Reshaping a nanobody against a BlaI/MecI/CopY family regulator

The surface covered by this nanobody combined positively charged side chains, a small hydrophobic patch and an acidic edge. It belonged to a BlaI/MecI/CopY family transcriptional regulator from Erysipelotrichaceae.

Target sequence: MNHSLSNAEIKIAEIVWEHPGISSMETVRLCAEKFGWKKSTVFTLIRRMSQKKLLLSLDHCLEMTISRQKYLDEMASEVIQDDFSGSLPLFLTSFMRANTLTEAEVKELKKLISDYPGKEEHDG

Starting nanobody: QVQLQESGGGLVQPGGSLRLSCAASGDVSRKMTYGWYRQAPGHQRELVAVKWSGGSTWYTESVKGRFTISRDNARKMVYLQMNSLKPEDTAVYYCNAQPDDDDDDDDDIPEYWGQGTQVTVSS

Predicted starting complex, target first:
């Protein structure tokens, strides 16, 4: 999907999310240091991310058009819509059949559901 | 395979409103990400607004709170509602569409462009 970042593009996205407005040349330097990537590789990935509308390049400075959290929300929503007919309960059922949740994870999930505003009633 | 046609541009006074429309035709059954770009004379084309296939939106800072991108899948339309227009918004506005690529995240993402519609905000 076009708003999905490849594994390589995610590495650049993590840098830019951490340093909004970072220059493209500083991004090249960090990618060379962290991943051994050539300048041409980094610019190719930046161009692809920009074509996907996920990254802006203005005056050689980079910003993501979507926050890291919002990107993860979109990816999660897409998996649920495409593979689980839009049903979060169905997704969770499948996940829990294949995985064992820790007691801490169960407690955290119960809190998230408990805190979720699931009611649209006036003055409850 | 996808054709985009913008309409709704025109001349408007500062503070006025316009609604741009983008009619999509052809192979548009796929999930699509839509964008609006604009290009003022002597400037590069800039991204103004995005509507992701999952429903999220993004707006460039200069138009936040004034512009709203929306889509009507039944009519195959994408809109840009532009309120509180300023002379700085004067540009040719282009609709852009990209199918979501669920094969892989390969190098070439097809994209389609309209021919553009002129918006002029006269002071």
């Amino acid at each position: 999907m076009n708003h999905s970042l490849s594994n390589a593009e995610i590495k650049i996205a993590e840098i830019v999310w951490e340093h909004p407005g970072i220059s493209s040349m500083e991004t090249v330097r960090l990618c060379a240091e962290k991943f051994g990537w050539k300048k041409s590789t980094v610019f190719t990935l930046i161009r692809r991310m920009s074509q996907k509308k996920l990254l802006l390049s203005l005056d050689h400075c980079l910003e993501m058009t979507i926050s890291r959290q919002k990107y993860l929300d979109e990816m999660a929503s897409e998996v649920i819509q495409d593979d689980f007919s839009g049903s979060l309960p169905l997704f969770l059922t499948s996940f829990m059949r294949a995985n064992t949740l820790t007691e801490a994870e169960v407690k955290e999930l119960k809190k998230l559901i408990s805190d979720y505003p699931g009611k649209e009633e006036h003055d409850g | 395979q996808v054709q985009l046609q913008e309409s709704g541009g025109g001349l408007v006074q500062p503070g006025g409103s316009l609604r741009l429309s983008c009619a999509a035709s052809g192979d548009v059954s796929r999930k699509m990400t839509y964008g609006w770009y604009r290009q003022a004379p002597g400037h590069q084309r800039e991204l103004v607004a995005v509507k992701w296939s999952g429903g999220s939106t993004w707006y460039t800072e200069s138009v936040k709170g004034r512009f709203t991108i929306s889509r009507d899948n039944a009519r195959k339309m994408v809109y840009l509602q532009m309120n509180s227009l300023k002379p700085e918004d004067t540009a040719v506005y282009y609709c852009n569409a990209q199918p979501d690529d669920d094969d892989d995240d390969d190098d070439d993402i097809p994209e389609y462009w309209g021919q553009g519609t002129q918006v002029t905000v006269s002071s």

All structures were modeled, and every binding outcome is a prediction drawn from them, not a measurement. Residues are numbered sequentially along each chain, not by an antibody scheme.

Initially, the binder's Tyr37, Leu47 and Val50 surrounded target Lys53, while its Asn96 and Gln98 hydrogen-bonded to that lysine. Binder Trp52 and Trp58 covered target Leu54 and Leu56, respectively. Each design made substitutions in the best binder so far, called the baseline, and was compared with it.

After Lys31Arg, Asn96Lys, Asp106Leu and Asp107Ala, the binder showed a large loss in predicted affinity. Binder Lys31 and Asp107 had formed salt bridges with target Asp82 and Arg48. The variant could not be placed reliably, but replacing a hydrogen-bond partner of target Lys53 with another lysine may have caused repulsion.

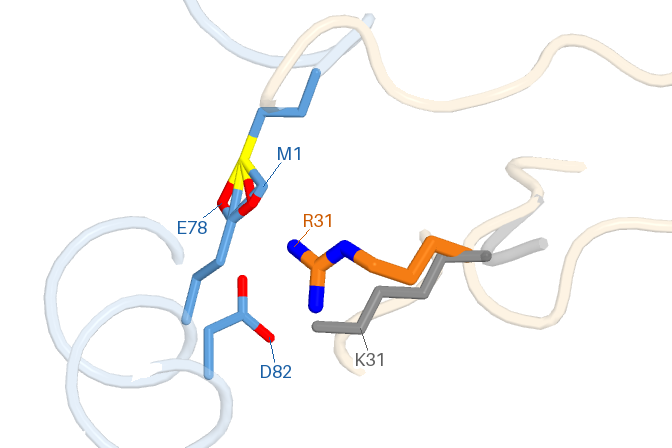
Lys31Arg is overlaid on the earlier pose, with the old side chain gray, the new one orange, and target Met1, Glu78 and Asp82 blue. Each close-up shows one of several predicted models, with close polar atoms joined by dashes; only those that persist from model to model count as bonds in the text.

The design carrying Gly55Ile, Asp100Glu, Asp102Ser and Ile109Phe was predicted to bind about as tightly as the baseline. Binder Glu100 and Ser102 made backbone hydrogen bonds to the target's amino terminus, and the Ile55 backbone bonded to target Glu74. Binder position 109, however, lost its packing against target Lys52, so gains and losses may have canceled.

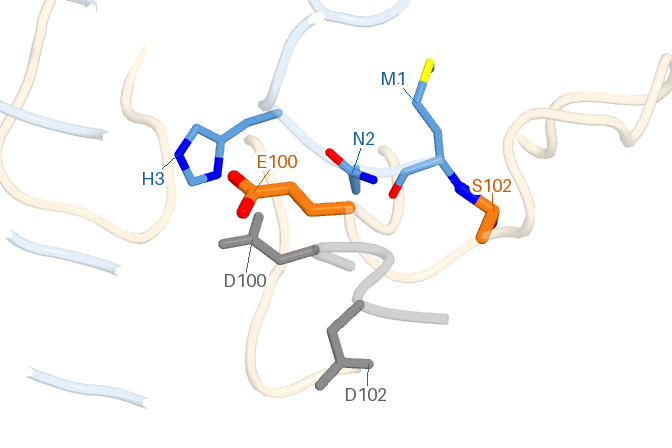
Asp100Glu and Asp102Ser are shown with target Met1, Asn2 and His3.

The Ser53Asp, Gly55Ala, Ser56His and Pro99His variant showed essentially unchanged predicted binding. Binder Ser56 had hydrogen-bonded to target Glu74, whereas histidine bonded to the backbone of target Thr65 and rested against Ile66 and Lys70. The backbone of binder Ala55 now engaged Glu74, perhaps compensating for the serine.

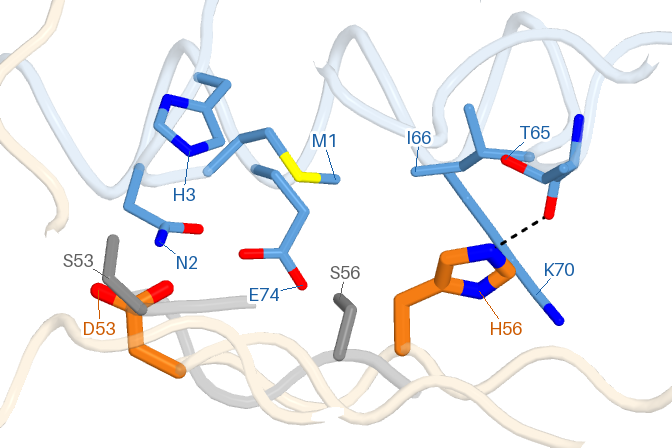
Ser56His and Ser53Asp are shown with target Asn2, Thr65, Ile66, Lys70 and Glu74.

Following Gly35Tyr, the modeled complex showed severely impaired binding. This CDR1 glycine had only grazed target Lys53, and the variant gave no dependable binding orientation. Glycine has no side chain, and an aromatic ring probably found no room beside the enclosed lysine.

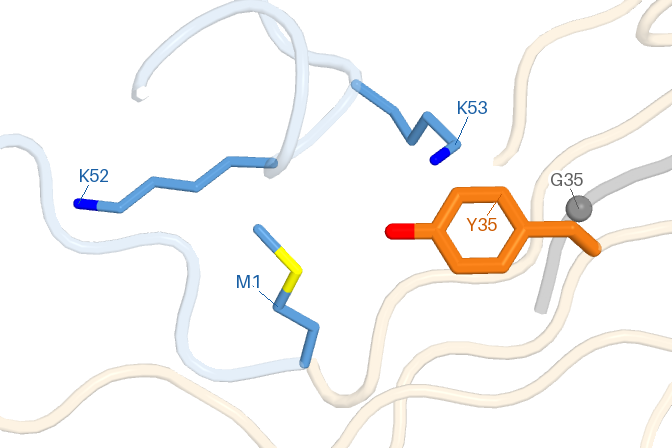
Gly35Tyr is shown with target Met1, Lys52 and Lys53.

When Trp52Tyr, Ser56Gly, Trp58Tyr and Gln98Glu were applied, predicted binding went down. The new contacts were uncertain. The substitutions shrank both rings covering the target's leucines and removed the hydroxyl that served target Glu74, and they also altered a partner of target Lys53. Any of these could have contributed.

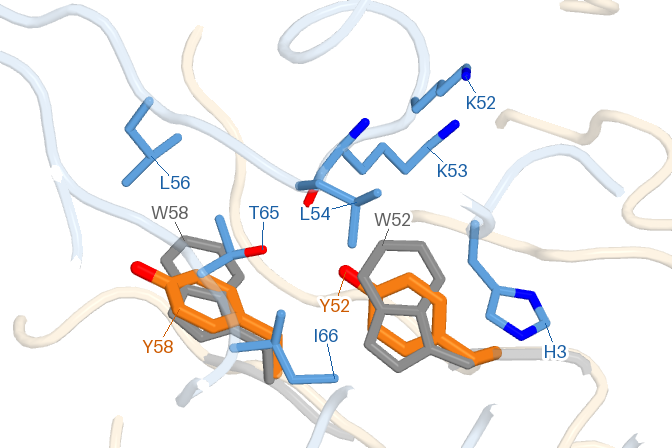
Trp52Tyr and Trp58Tyr are overlaid on the earlier pose with target His3, Leu54, Leu56 and Thr65.

After Ser56Asp, Asp101Phe, Asp104Glu and Asp107Glu, the binder lost predicted affinity. An acid replaced the serine that had bonded to target Glu74, possibly setting like charges together, and the acid paired with target Arg48 grew longer. With no trustworthy model of the complex, the cause remained open.

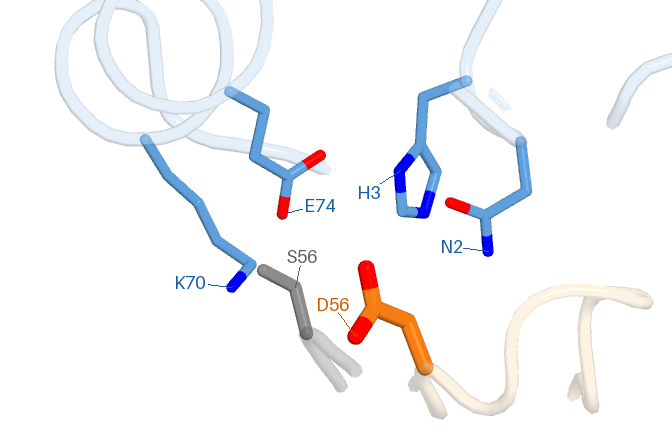
Ser56Asp is shown with target Asn2, His3, Lys70 and Glu74.

The design combining Gly55Met, Ser56Tyr, Trp58Asn and Asn96Thr was predicted to bind far less tightly. Its placement was unresolved. A small polar asparagine was unlikely to cover target Leu56 and Thr65 as tryptophan had, and threonine may not have preserved the hydrogen bond to target Lys53.

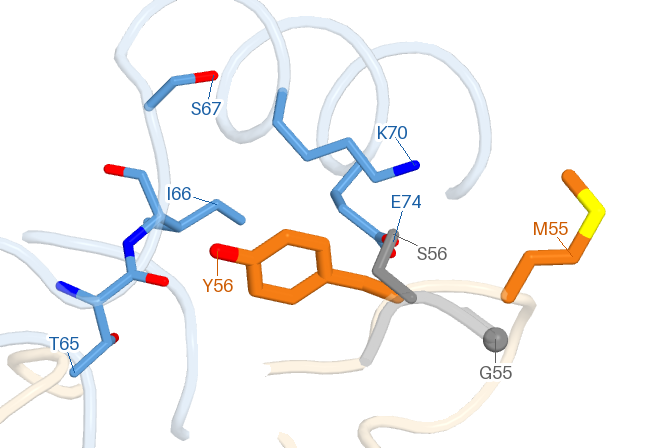
Ser56Tyr and Gly55Met are overlaid on the earlier pose with target Thr65, Ile66, Lys70 and Glu74.

The Gly55Ala, Asp100Ser, Asp101Glu and Asp107Asn variant showed about the same computed binding. CDR3 gave up contacts with target Met1 and a salt bridge to Arg48. In exchange, binder Ala55 made a backbone hydrogen bond to target Glu74, and binder Glu111 paired with target Lys53. The lost contacts thus appeared replaceable, and the starting nanobody remained the baseline.

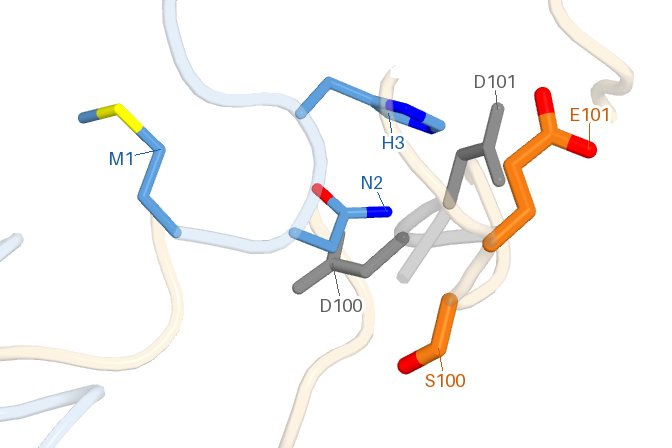
Asp101Glu and Asp100Ser are shown with target Met1, Asn2 and His3.

Following Gln98Asn, the modeled complex showed greatly improved binding. This CDR3 glutamine had hydrogen-bonded to target Asn2, Gln51 and Lys53. Asparagine, the same amide on a chain one carbon shorter, kept only the Lys53 bond. The binder shifted, and its Asp108 gained a salt bridge to target Arg47, suggesting that the benefit came from a better overall fit. This design became the baseline.

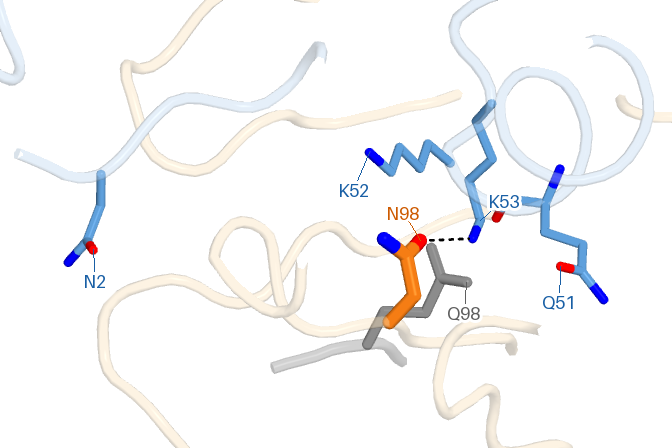
Gln98Asn is shown with target Asn2, Gln51, Lys52 and Lys53.

The Gly54His design was predicted to bind about as tightly as this baseline. Where glycine had scarcely reached target Glu74, histidine hydrogen-bonded to it and also lay against target Met1. The contacts did not explain the lack of benefit, and the substitution was not kept.

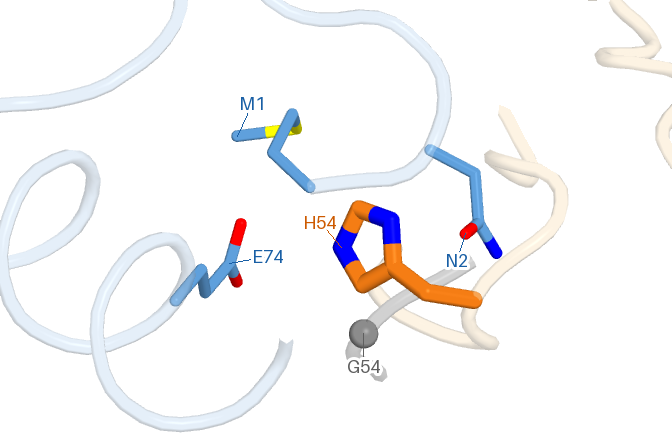
Gly54His is shown with target Met1, Asn2 and Glu74.

The Arg30His, Trp52Ala, Gly55Asn and Ser56Arg variant showed poorer predicted binding. Binder Arg56 formed a salt bridge with target Glu74, but Ala52 retained none of the tryptophan's packing against target Leu54, Thr65 and Ile66. The new charge pair probably could not repay the lost hydrophobic contact.

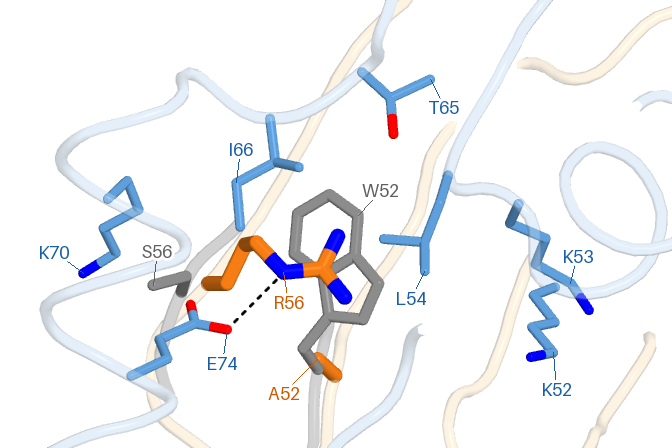
Ser56Arg and Trp52Ala are shown with target Leu54, Thr65, Ile66, Lys70 and Glu74.

When Lys31Pro, Asn98Val, Asp100Glu and Asp104Asn were applied, predicted binding went up. Binder Asp100 had sat near the like charge of target Glu78, whereas Glu100 lay against target Asn2. Binder Asn104 gained a backbone hydrogen bond to target Arg48. Pro31 lost the salt bridges to target Glu78 and Asp82, and Val98 lost the bond to target Lys53, but binder Glu111 now engaged both that lysine and Gln51. Relief of repulsion may have helped, although no substitution was isolated. All four entered the baseline.

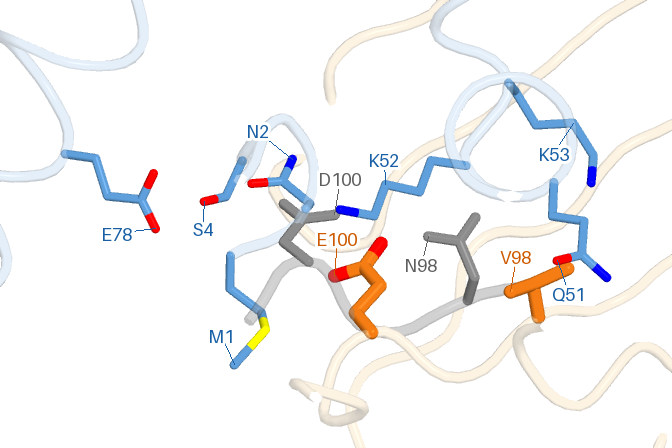
Asp100Glu and Asn98Val are shown with target Asn2, Gln51, Lys53 and Glu78.

After Ile109Leu, predicted affinity was roughly level with the baseline. Leucine preserved the packing against target Gln51 and Lys52 and the backbone hydrogen bond to Gln51, though not the contact with Arg48. The site apparently accepted either isomer, and isoleucine stayed.

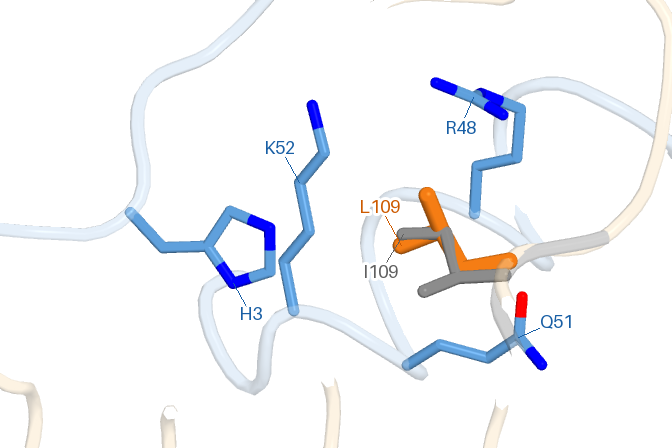
Ile109Leu is shown with target His3, Arg48, Gln51 and Lys52.

The design with Ser56Asp, Asn104Asp, Asp108Glu and Ile109Thr was predicted to bind much less tightly. Binder Asp56 traded the hydrogen bond to target Glu74 for a salt bridge to Lys70. Binder positions 104 and 108 lost hold of target Arg48 and Arg47, respectively, and Thr109 only brushed target Gln51. The binder's unchanged Asp105, Asp107 and Glu111 also lost bonds, suggesting that CDR3 had loosened as a whole.

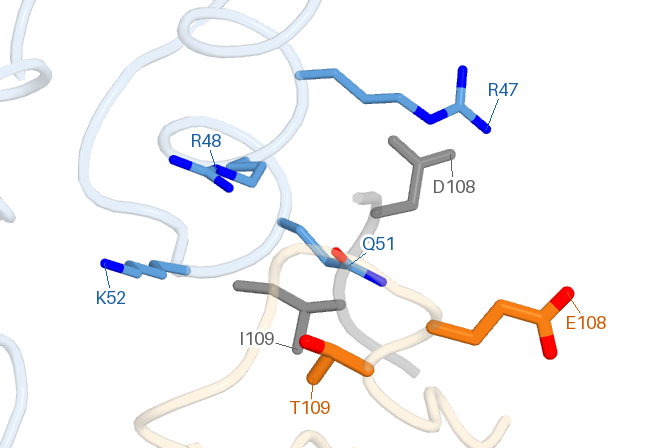
Ile109Thr and Asp108Glu are shown with target Arg47, Arg48, Gln51 and Lys52.

The Trp52Phe variant showed poorer computed binding. Phenylalanine still lay against target His3, Lys53 and Leu54, but it lacked tryptophan's ring NH, and the hydrogen bond to the backbone of target Lys52 disappeared. Binder Asp108, Ile109 and Glu111 each lost a contact too, so the tryptophan may have helped seat the wider interface.

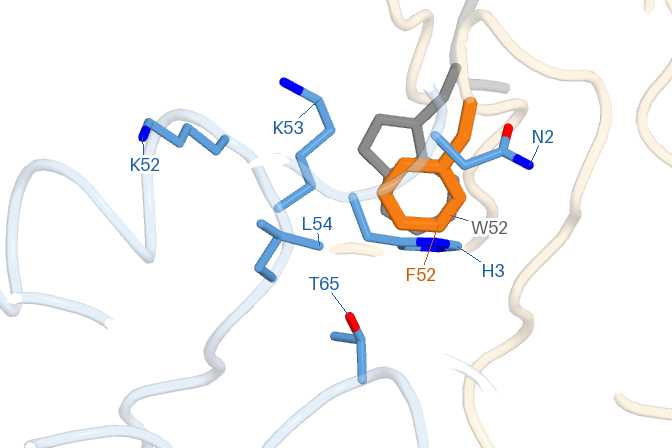
Trp52Phe is shown with target Asn2, His3, Lys52, Lys53 and Leu54.

The best design therefore carried Lys31Pro, Gln98Val (by way of asparagine), Asp100Glu and Asp104Asn. It was predicted to bind far better than the starting nanobody, with moderate confidence in the modeled interface.

Final nanobody: QVQLQESGGGLVQPGGSLRLSCAASGDVSRPMTYGWYRQAPGHQRELVAVKWSGGSTWYTESVKGRFTISRDNARKMVYLQMNSLKPEDTAVYYCNAVPEDDDNDDDDIPEYWGQGTQVTVSS

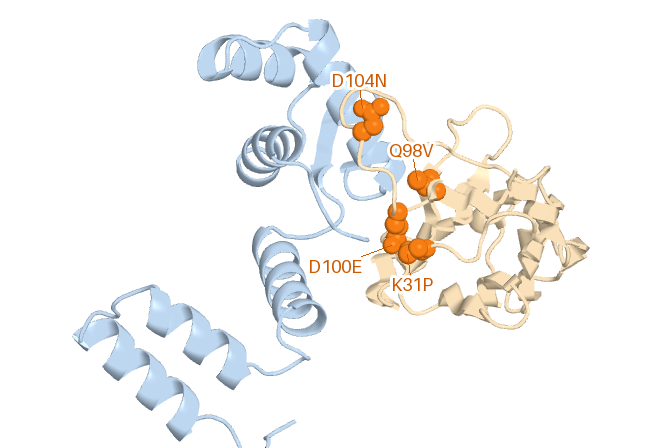
The final complex is shown with the target pale blue, the binder pale orange and the substituted side chains as orange spheres.

The predictions favored a binder that enclosed target Lys53, with Tyr37, Leu47 and Val50 providing packing and Asn96 and Glu111 serving as polar partners. They favored tryptophan at binder position 52 and, on evidence only from combined substitutions, at 58, to cover the target's leucines. Position 98 did better with a side chain shorter than glutamine. In CDR3, the best model paired Asp102, Asp105 and Asp108 with the target's Arg47 and Arg48, and set an aliphatic residue at 109 against target Gln51 and Lys52. Serine at binder position 56 suited target Glu74.

The predictions argued against a bulky residue at binder position 35 or a smaller ring at 52. Less directly, they disfavored an acid at 56, replacement of Asn96, and changing 108 and 109 together. Extra contacts with the target's amino terminus did not by themselves bring a predicted gain.